# Side-chain swaps in a minibinder against YhbY

The starting design is a 90-residue minibinder that lays a loop and its second helix against YhbY, an RNA-binding ribosome assembly protein from Pseudomonadota.

Target sequence: MDMNTKQIKHLKSLGHKLNPIVTVGQHGMKESINNELEIALDYHQLVKLKVSVGDRDARDALVQQIVETHKVLLVQRVGNIALLYRKNKNKPSVFEVSV

Starting binder sequence: PSKEMEKAFDKLMKILRKEFPELNNPILAYDGDDILYFIVEEFDDITEEDRRKILKIFKEILELDKKEGKKPSKYGKELIEVFRKNGYNV

Predicted complex (target, then binder):
């Protein structure tokens, strides 16, 4: 993804207001969770994820797996929360939409 | 982690919460390495004033590690390098 510093800062600002809408629990990434995440990314493009696994190494590995599997940009990560971005070319750019 | 170490990381979070309102989210769960990782990743967005405050506290963390015979963590080492790249004395 070709994004400049200003665009990344903008995504972080937009993400600040979001609540996690996908949670990955102690059972990890299941098919239903992968599908839920795909739907959320396609609809929202910018998605906040809560990763509630008990071990730091497992949590870090799971986030990396998600980034690779779903081909997302990891915009920001704090502990158990990850902000993910993936453009959907069938949707307006998050940078051009006024609310 | 020691009470002194916990206090040092609490100071770091207090500074960071002023610049990054998302860190005030009550569902957030993190440890000290999560804080160091965050500082490394967001370094360019931290003001020079807050970088100086963070450095002071980070030096305290490094000294506490030394007193316990511990080397810096992965993200502690990365943060040392980030500060040095940006002209700070660590």
């Amino acid at each position: 993804m070709d994004m400049n510093t200003k665009q990344i800062k903008h995504l972080k600002s937009l993400g600040h207001k979001l609540n996690p809408i996908v949670t990955v629990g102690q059972h990890g990434m299941k098919e239903s969770i992968n599908n839920e995440l795909e739907i959320a990314l396609d609809y929202h493009q910018l998605v906040k994820l809560k990763v509630s696994v008990g071990d730091r190494d497992a949590r870090d590995a799971l986030v990396q797996q998600i980034v690779e599997t779903h081909k997302v940009l990891l915009v920001q990560r704090v502990g158990n929360i990850a902000l993910l971005y993936r453009k959907n070319k069938n949707k307006p750019s998050v940078f051009e939409v006024s609310v | 982690p020691s009470k002194e170490m916990e206090k040092a990381f609490d100071k770091l979070m207090k500074i960071l919460r002023k610049e990054f309102p998302e860190l005030n989210n009550p569902i957030l769960a993190y440890d000290g390495d999560d804080i160091l990782y965050f500082i490394v990743e967001e370094f360019d967005d931290i003001t020079e004033e807050d970088r100086r405050k963070i450095l002071k506290i980070f030096k305290e963390i490094l000294e506490l590690d030394k007193k316990e015979g511990k080397k810096p963590s992965k993200y502690g080492k990365e943060l040392i390098e980030v500060f040095r790249k940006n002209g700070y004395n660590v």

The binder's loop covers target His16, Pro20, Val78 and Ile81, and its backbone hydrogen-bonds to target Asn80. Helix 2 rests on the target strand from Gln76 to Val78. Salt bridges flank this center: binder Asp31 and Asp34 meet the target's Arg56/Arg59 pair, while binder Glu42 and Asp45 meet its Lys9/Lys12 pair.

Every structure and effect on binding described here is computed rather than measured. Each mutant is made from, and compared with, the best design so far, called the template.

## E22Y

Binder Glu22, in the loop, lies against target Gln76 and hydrogen-bonds to it, with a backbone hydrogen bond to target His16 as well. The E22Y variant's predicted grip on the target is tighter than before. Tyr22 still bonds to Gln76 and now packs against His16, so its ring probably adds useful contact surface. Nearby, binder Glu42 gains a hydrogen bond to Gln76, binder Phe38 leaves that residue, and binder Asp45 loses its bridge to target Lys12. This mutant becomes the template.

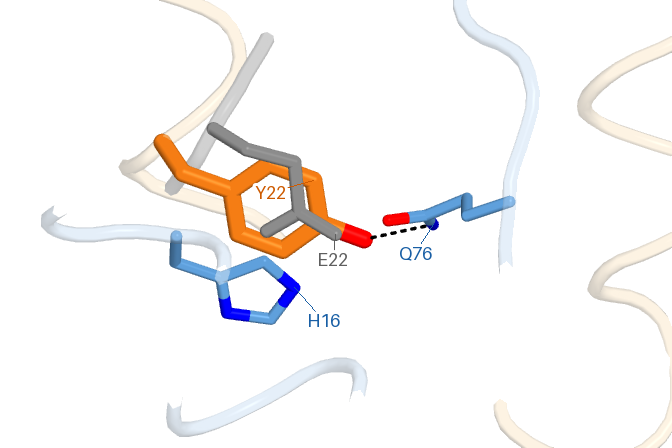
E22Y beside target His16 and Gln76, with the old side chain in gray, the new one in orange and target residues in blue. Only one of the repeated predictions is pictured each time, with dashes for its possible hydrogen bonds; the text follows the consensus of the predictions, so the two can differ.

## I27T and E42K

In the template, loop residue Ile27 touches target Pro20 and Lys50 and makes a backbone hydrogen bond to Asn80, while binder Glu42 pairs with target Lys12 and Gln76. The double mutation is predicted to compromise affinity severely. No reliable bound structure emerges, but threonine offers less nonpolar surface and lysine would face another positive charge. Either could be responsible, and neither is kept.

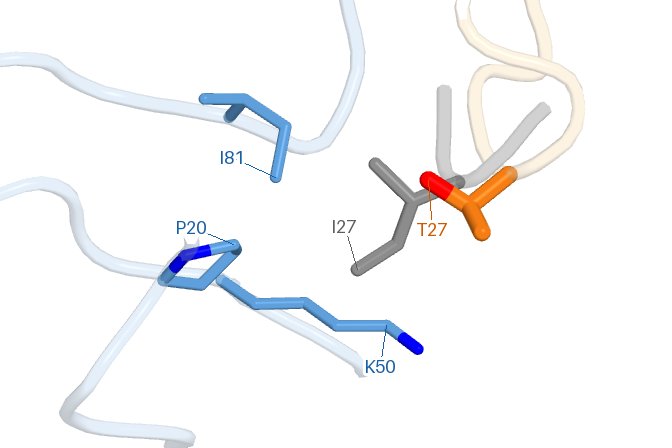
I27T laid onto the template's pose, with target Pro20, Lys50 and Ile81.

## L28Q and Y37E

Binder Leu28 sits against target Val78 and Ile81, and binder Tyr37, on helix 2, leans on target Arg77. For modelled binding, L28Q with Y37E is highly detrimental. The mutant cannot be placed with confidence. Both swaps trade a good packing group for a more polar one, which plausibly undermines the center of the interface. The template stands.

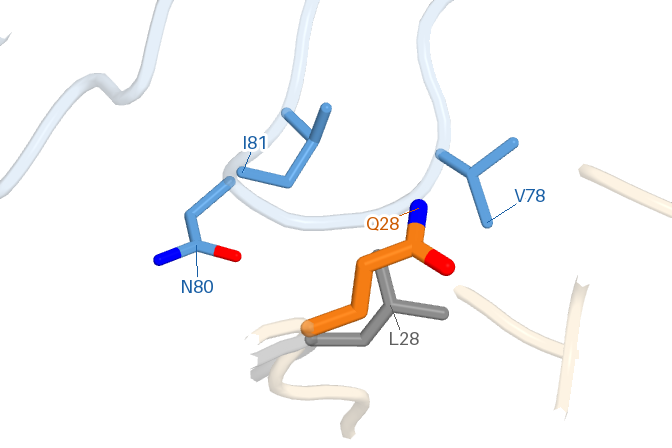
L28Q with target Val78, Asn80 and Ile81.

## A29G and D34K

Binder Ala29 touches target Asn80 and pairs with it backbone to backbone. Binder Asp34 bridges target Arg56 and Arg59 and lies against Gly79. The computed grip of the A29G/D34K variant loosens sharply, and its position on the target is uncertain. The arginines would probably repel lysine, and glycine may make the loop too flexible. Both swaps are dropped.

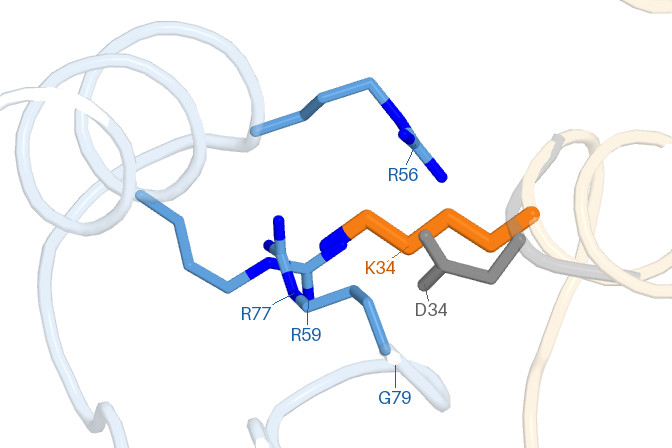
D34K superimposed on the template's pose, with target Arg56, Arg59, Arg77 and Gly79.

## D31N and D34E

Binder Asp31 forms a salt bridge with target Arg56, and binder Asp34 with both Arg56 and Arg59. This variant's predicted grip is far looser than before, with no dependable structure to inspect. Although both swaps look conservative, asparagine removes a charge and glutamate lengthens a side chain lying close to target Gly79. The site may be sensitive to charge, reach or both. The template is unchanged.

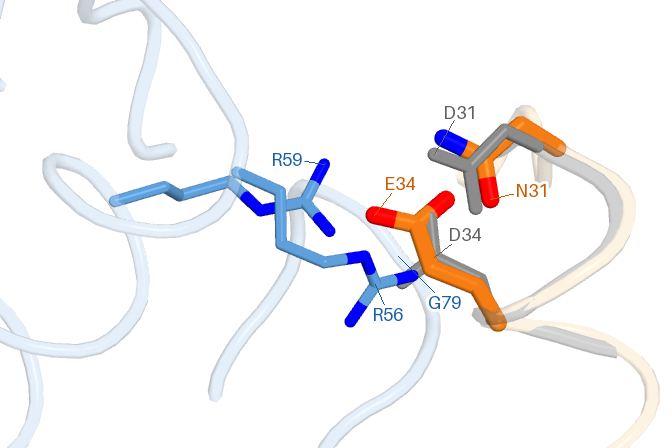
D31N and D34E laid onto the template's pose, with target Arg56, Arg59 and Gly79.

## Y30M and E41Q

Binder Tyr30, in the loop, only grazes target Gly79, and binder Glu41, on helix 2, has no consistent partner. The double mutation boosts predicted affinity. Met30 settles against target Val78, while Gln41 contacts target Gln76 and hydrogen-bonds to the backbone of Arg77. Flexible, nonpolar methionine seems to suit the valine, and an amide can donate a hydrogen bond where a carboxylate cannot. Their separate shares are unknown, and both enter the template.

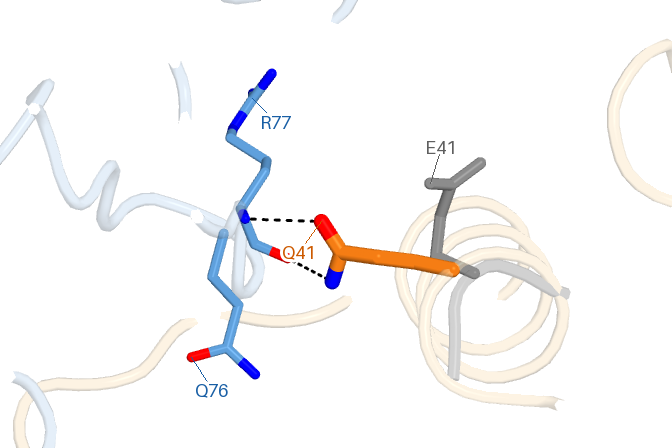
E41Q with target Gln76 and Arg77.

## D34Y

Binder Asp34, which touches target Gly79 and bridges Arg56 and Arg59, now changes alone. For binding to the target, D34Y is predicted to be strongly detrimental. The model finds no convincing placement. A bulky, neutral ring cannot form salt bridges and may crowd the target loop, which suggests that a small acid matters here. Asp34 stays.

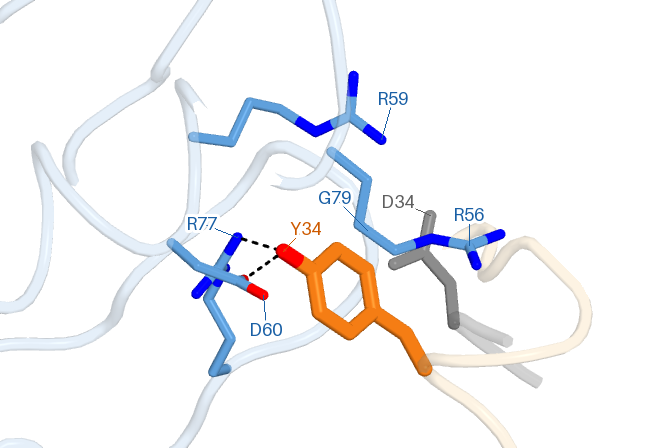
D34Y with target Arg56, Arg59, Asp60, Arg77 and Gly79.

## A29D and D33E

Binder Ala29 holds target Asn80 through packing and backbone hydrogen bonds, and binder Asp33, on helix 2, rests against target Arg56. The modelled grip of the A29D/D33E variant tightens. Both new residues make the same contacts as the old, so the contacts do not explain the gain. Extra negative charge near the target's arginines is one possibility. Both swaps are carried forward.

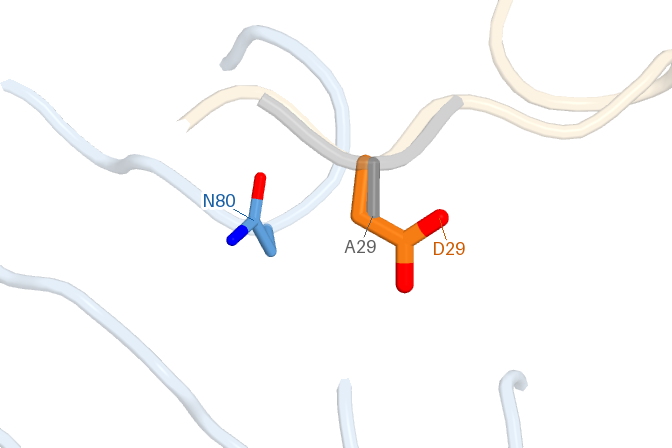
A29D with target Asn80.

## E42K and D45Y

On helix 2, binder Glu42 bridges target Lys12 and hydrogen-bonds to Gln76, while binder Asp45 bridges target Lys9. The variant's expected grip is much looser than before. Its bound arrangement is unresolved, but removing two acids and adding a positive charge opposite two lysines probably turns attraction into repulsion. The template keeps both acids.

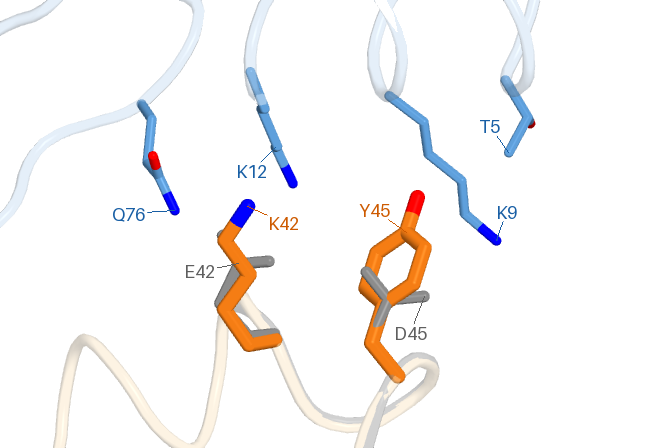
E42K and D45Y superimposed on the template's pose, with target Thr5, Lys9, Lys12 and Gln76.

## I27D and Y37Q

Binder Ile27 lies against target Pro20 and Lys50, and binder Tyr37 against target Arg77. The double mutation compromises predicted affinity. Asp27 retains only the backbone hydrogen bond to target Asn80, and Gln37 just brushes target Arg56 and Arg77. Lost packing at either or both positions is the likely cause, and the mutant is set aside.

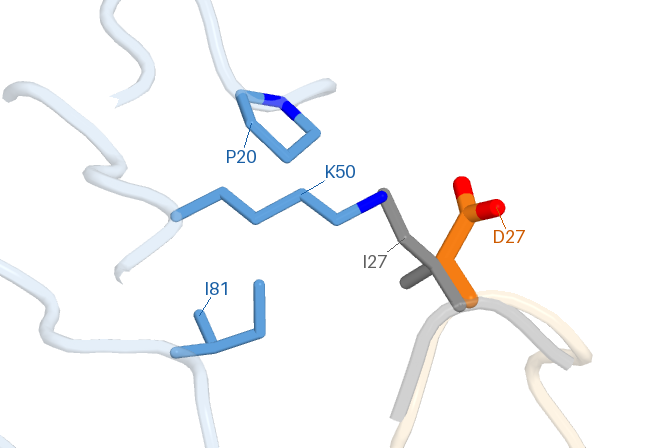
I27D with target Pro20, Lys50 and Ile81.

## I27Q

This swap isolates binder Ile27, with its packing against target Pro20 and Lys50 and its backbone bond to Asn80. For computed binding, I27Q is detrimental. Gln27 makes only glancing contact with Pro20 and Asn80. A branched hydrocarbon apparently fits the proline ring better than a flexible amide does, and Ile27 remains.

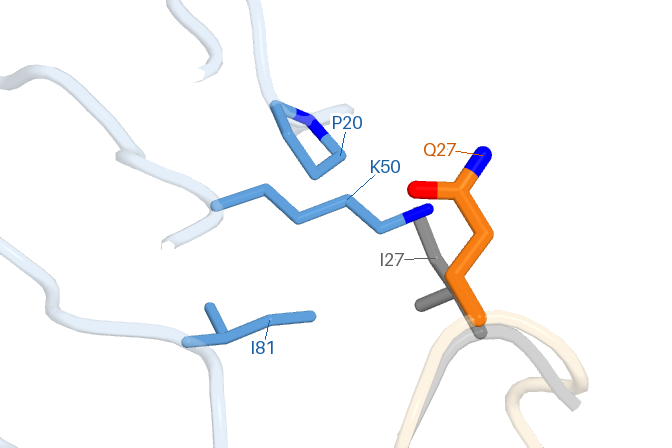
I27Q with target Pro20, Lys50 and Ile81.

## Y22N

Binder Tyr22 rests on target His16 and hydrogen-bonds to Gln76. The predicted grip of the Y22N variant loosens greatly. Asn22 still touches His16 but loses the bond to Gln76, and binder Ile27 comes away from target Lys50. Asparagine is probably too short to engage both partners, as glutamate and tyrosine each do. The template retains Tyr22.

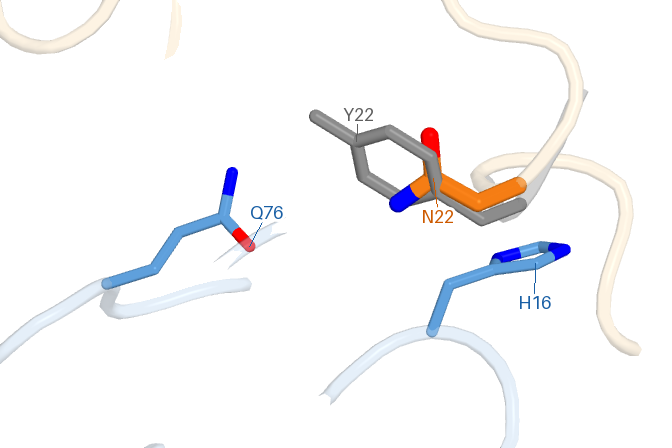
Y22N with target His16 and Gln76.

## I27V and D34S

Binder Ile27 covers target Pro20 and Lys50, and binder Asp34 pairs with target Arg56 and Arg59. This variant's modelled grip is looser than before. Val27 keeps the backbone bond to target Asn80 but loses the packing, and Ser34 scarcely reaches target Arg56 and Gly79. Binder Asp29 and Asp31 pick up salt bridges to Arg59, which may explain why the loss is smaller than in the other Asp34 mutants. Neither swap is adopted.

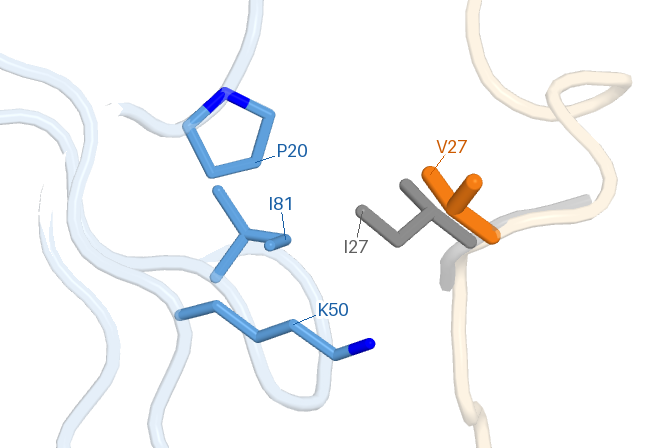
I27V with target Pro20, Lys50 and Ile81.

## E33D

Binder Glu33, which leans on target Arg56, returns to aspartate. The E33D mutation is predicted to spare affinity, leaving it about the same. Asp33 also touches Arg56, while binder Gln41 gains contact with target Arg77 and binder Ile27 loses target Lys50. Either acid seems to serve, which points to A29D as the likelier source of the earlier paired gain. The template keeps Glu33.

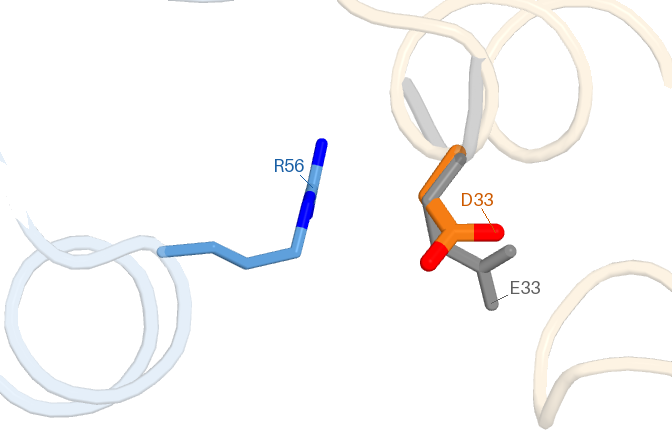
E33D with target Arg56.

## L28Y

Binder Leu28 occupies the nonpolar patch formed by target Val78 and Ile81. For predicted binding, L28Y is beneficial. Tyr28 preserves both contacts and adds a hydrogen bond to target Lys48. Binder Asp45 regains its bridge to target Lys12, although binder Ile27 and Asp29 lose backbone bonds to target Asn80, and Ile27 leaves target Lys50. Unlike glutamine, tyrosine probably supplies a polar tip without sacrificing a broad packing surface. The swap joins the template.

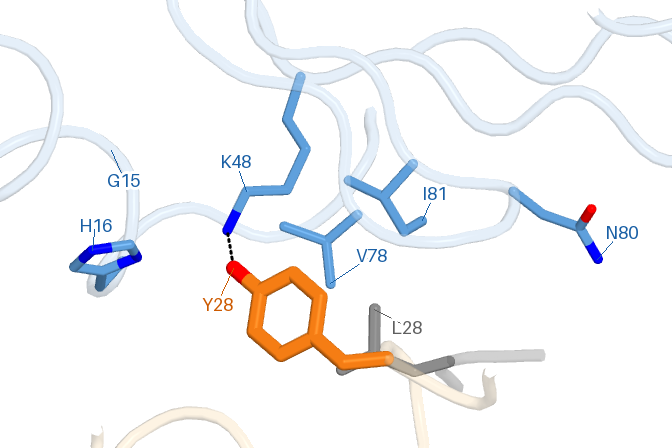
L28Y with target Gly15, His16, Lys48, Val78, Asn80 and Ile81.

## E42R and D45S

Binder Glu42 engages target Lys12 and Gln76, and binder Asp45 bridges target Lys9 and Lys12. The computed grip of the E42R/D45S variant loosens drastically. Arg42 merely rests against Gln76, and Ser45 has no stable contact. Binder Tyr22 loses its hydrogen bond to Gln76, and binder Tyr37 and Gln41 lose packing against target Arg77 and Gln76, respectively. Backbone bonds to target Asn80 return, but apparently cannot offset these losses and the missing salt bridges. Both swaps are discarded.

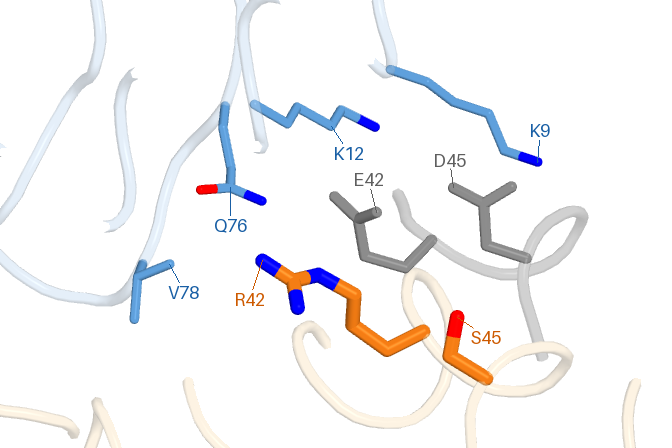
E42R and D45S with target Lys9, Lys12, Gln76 and Val78.

## E22Y, L28Y, A29D, Y30M, D33E and E41Q together

The best design overall carries these six swaps. It is predicted to bind far better than the starting design, and its interface is modelled with confidence.

Final binder sequence: PSKEMEKAFDKLMKILRKEFPYLNNPIYDMDGEDILYFIVQEFDDITEEDRRKILKIFKEILELDKKEGKKPSKYGKELIEVFRKNGYNV

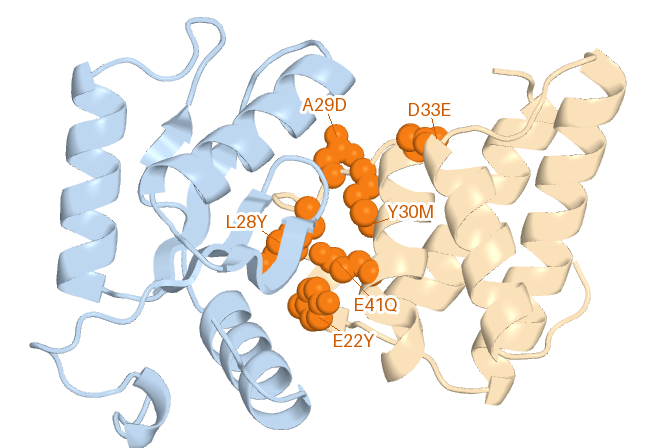
The whole final complex, with the target in pale blue, the binder in pale orange and side chains that differ from the start as orange spheres.

## What YhbY wants from a binder

The predictions favor a well-packed center flanked by acids. In the binder's loop, that means isoleucine at 27 against target Pro20 and Ile81, and tyrosines that both pack and hydrogen-bond: Tyr22 at target His16 and Gln76, and Tyr28 at target Val78, Ile81 and Lys48. Binder Met30, Tyr37, Phe38 and Gln41 cover the target strand with nonpolar surface and an amide, though none is tested alone.

On one flank, the models favor binder Asp31 and especially Asp34 facing target Arg56 and Arg59, with another acid probably helpful at 29 and either acid acceptable at 33. On the other, they favor binder Glu42 and Asp45 facing the target's Lys9/Lys12 pair, on the evidence of paired swaps.

The predictions argue against positive charges on either flank, replacing the short acid at 34, a short amide at 22, and smaller or more polar residues that give up packing at 27, 28 or 37.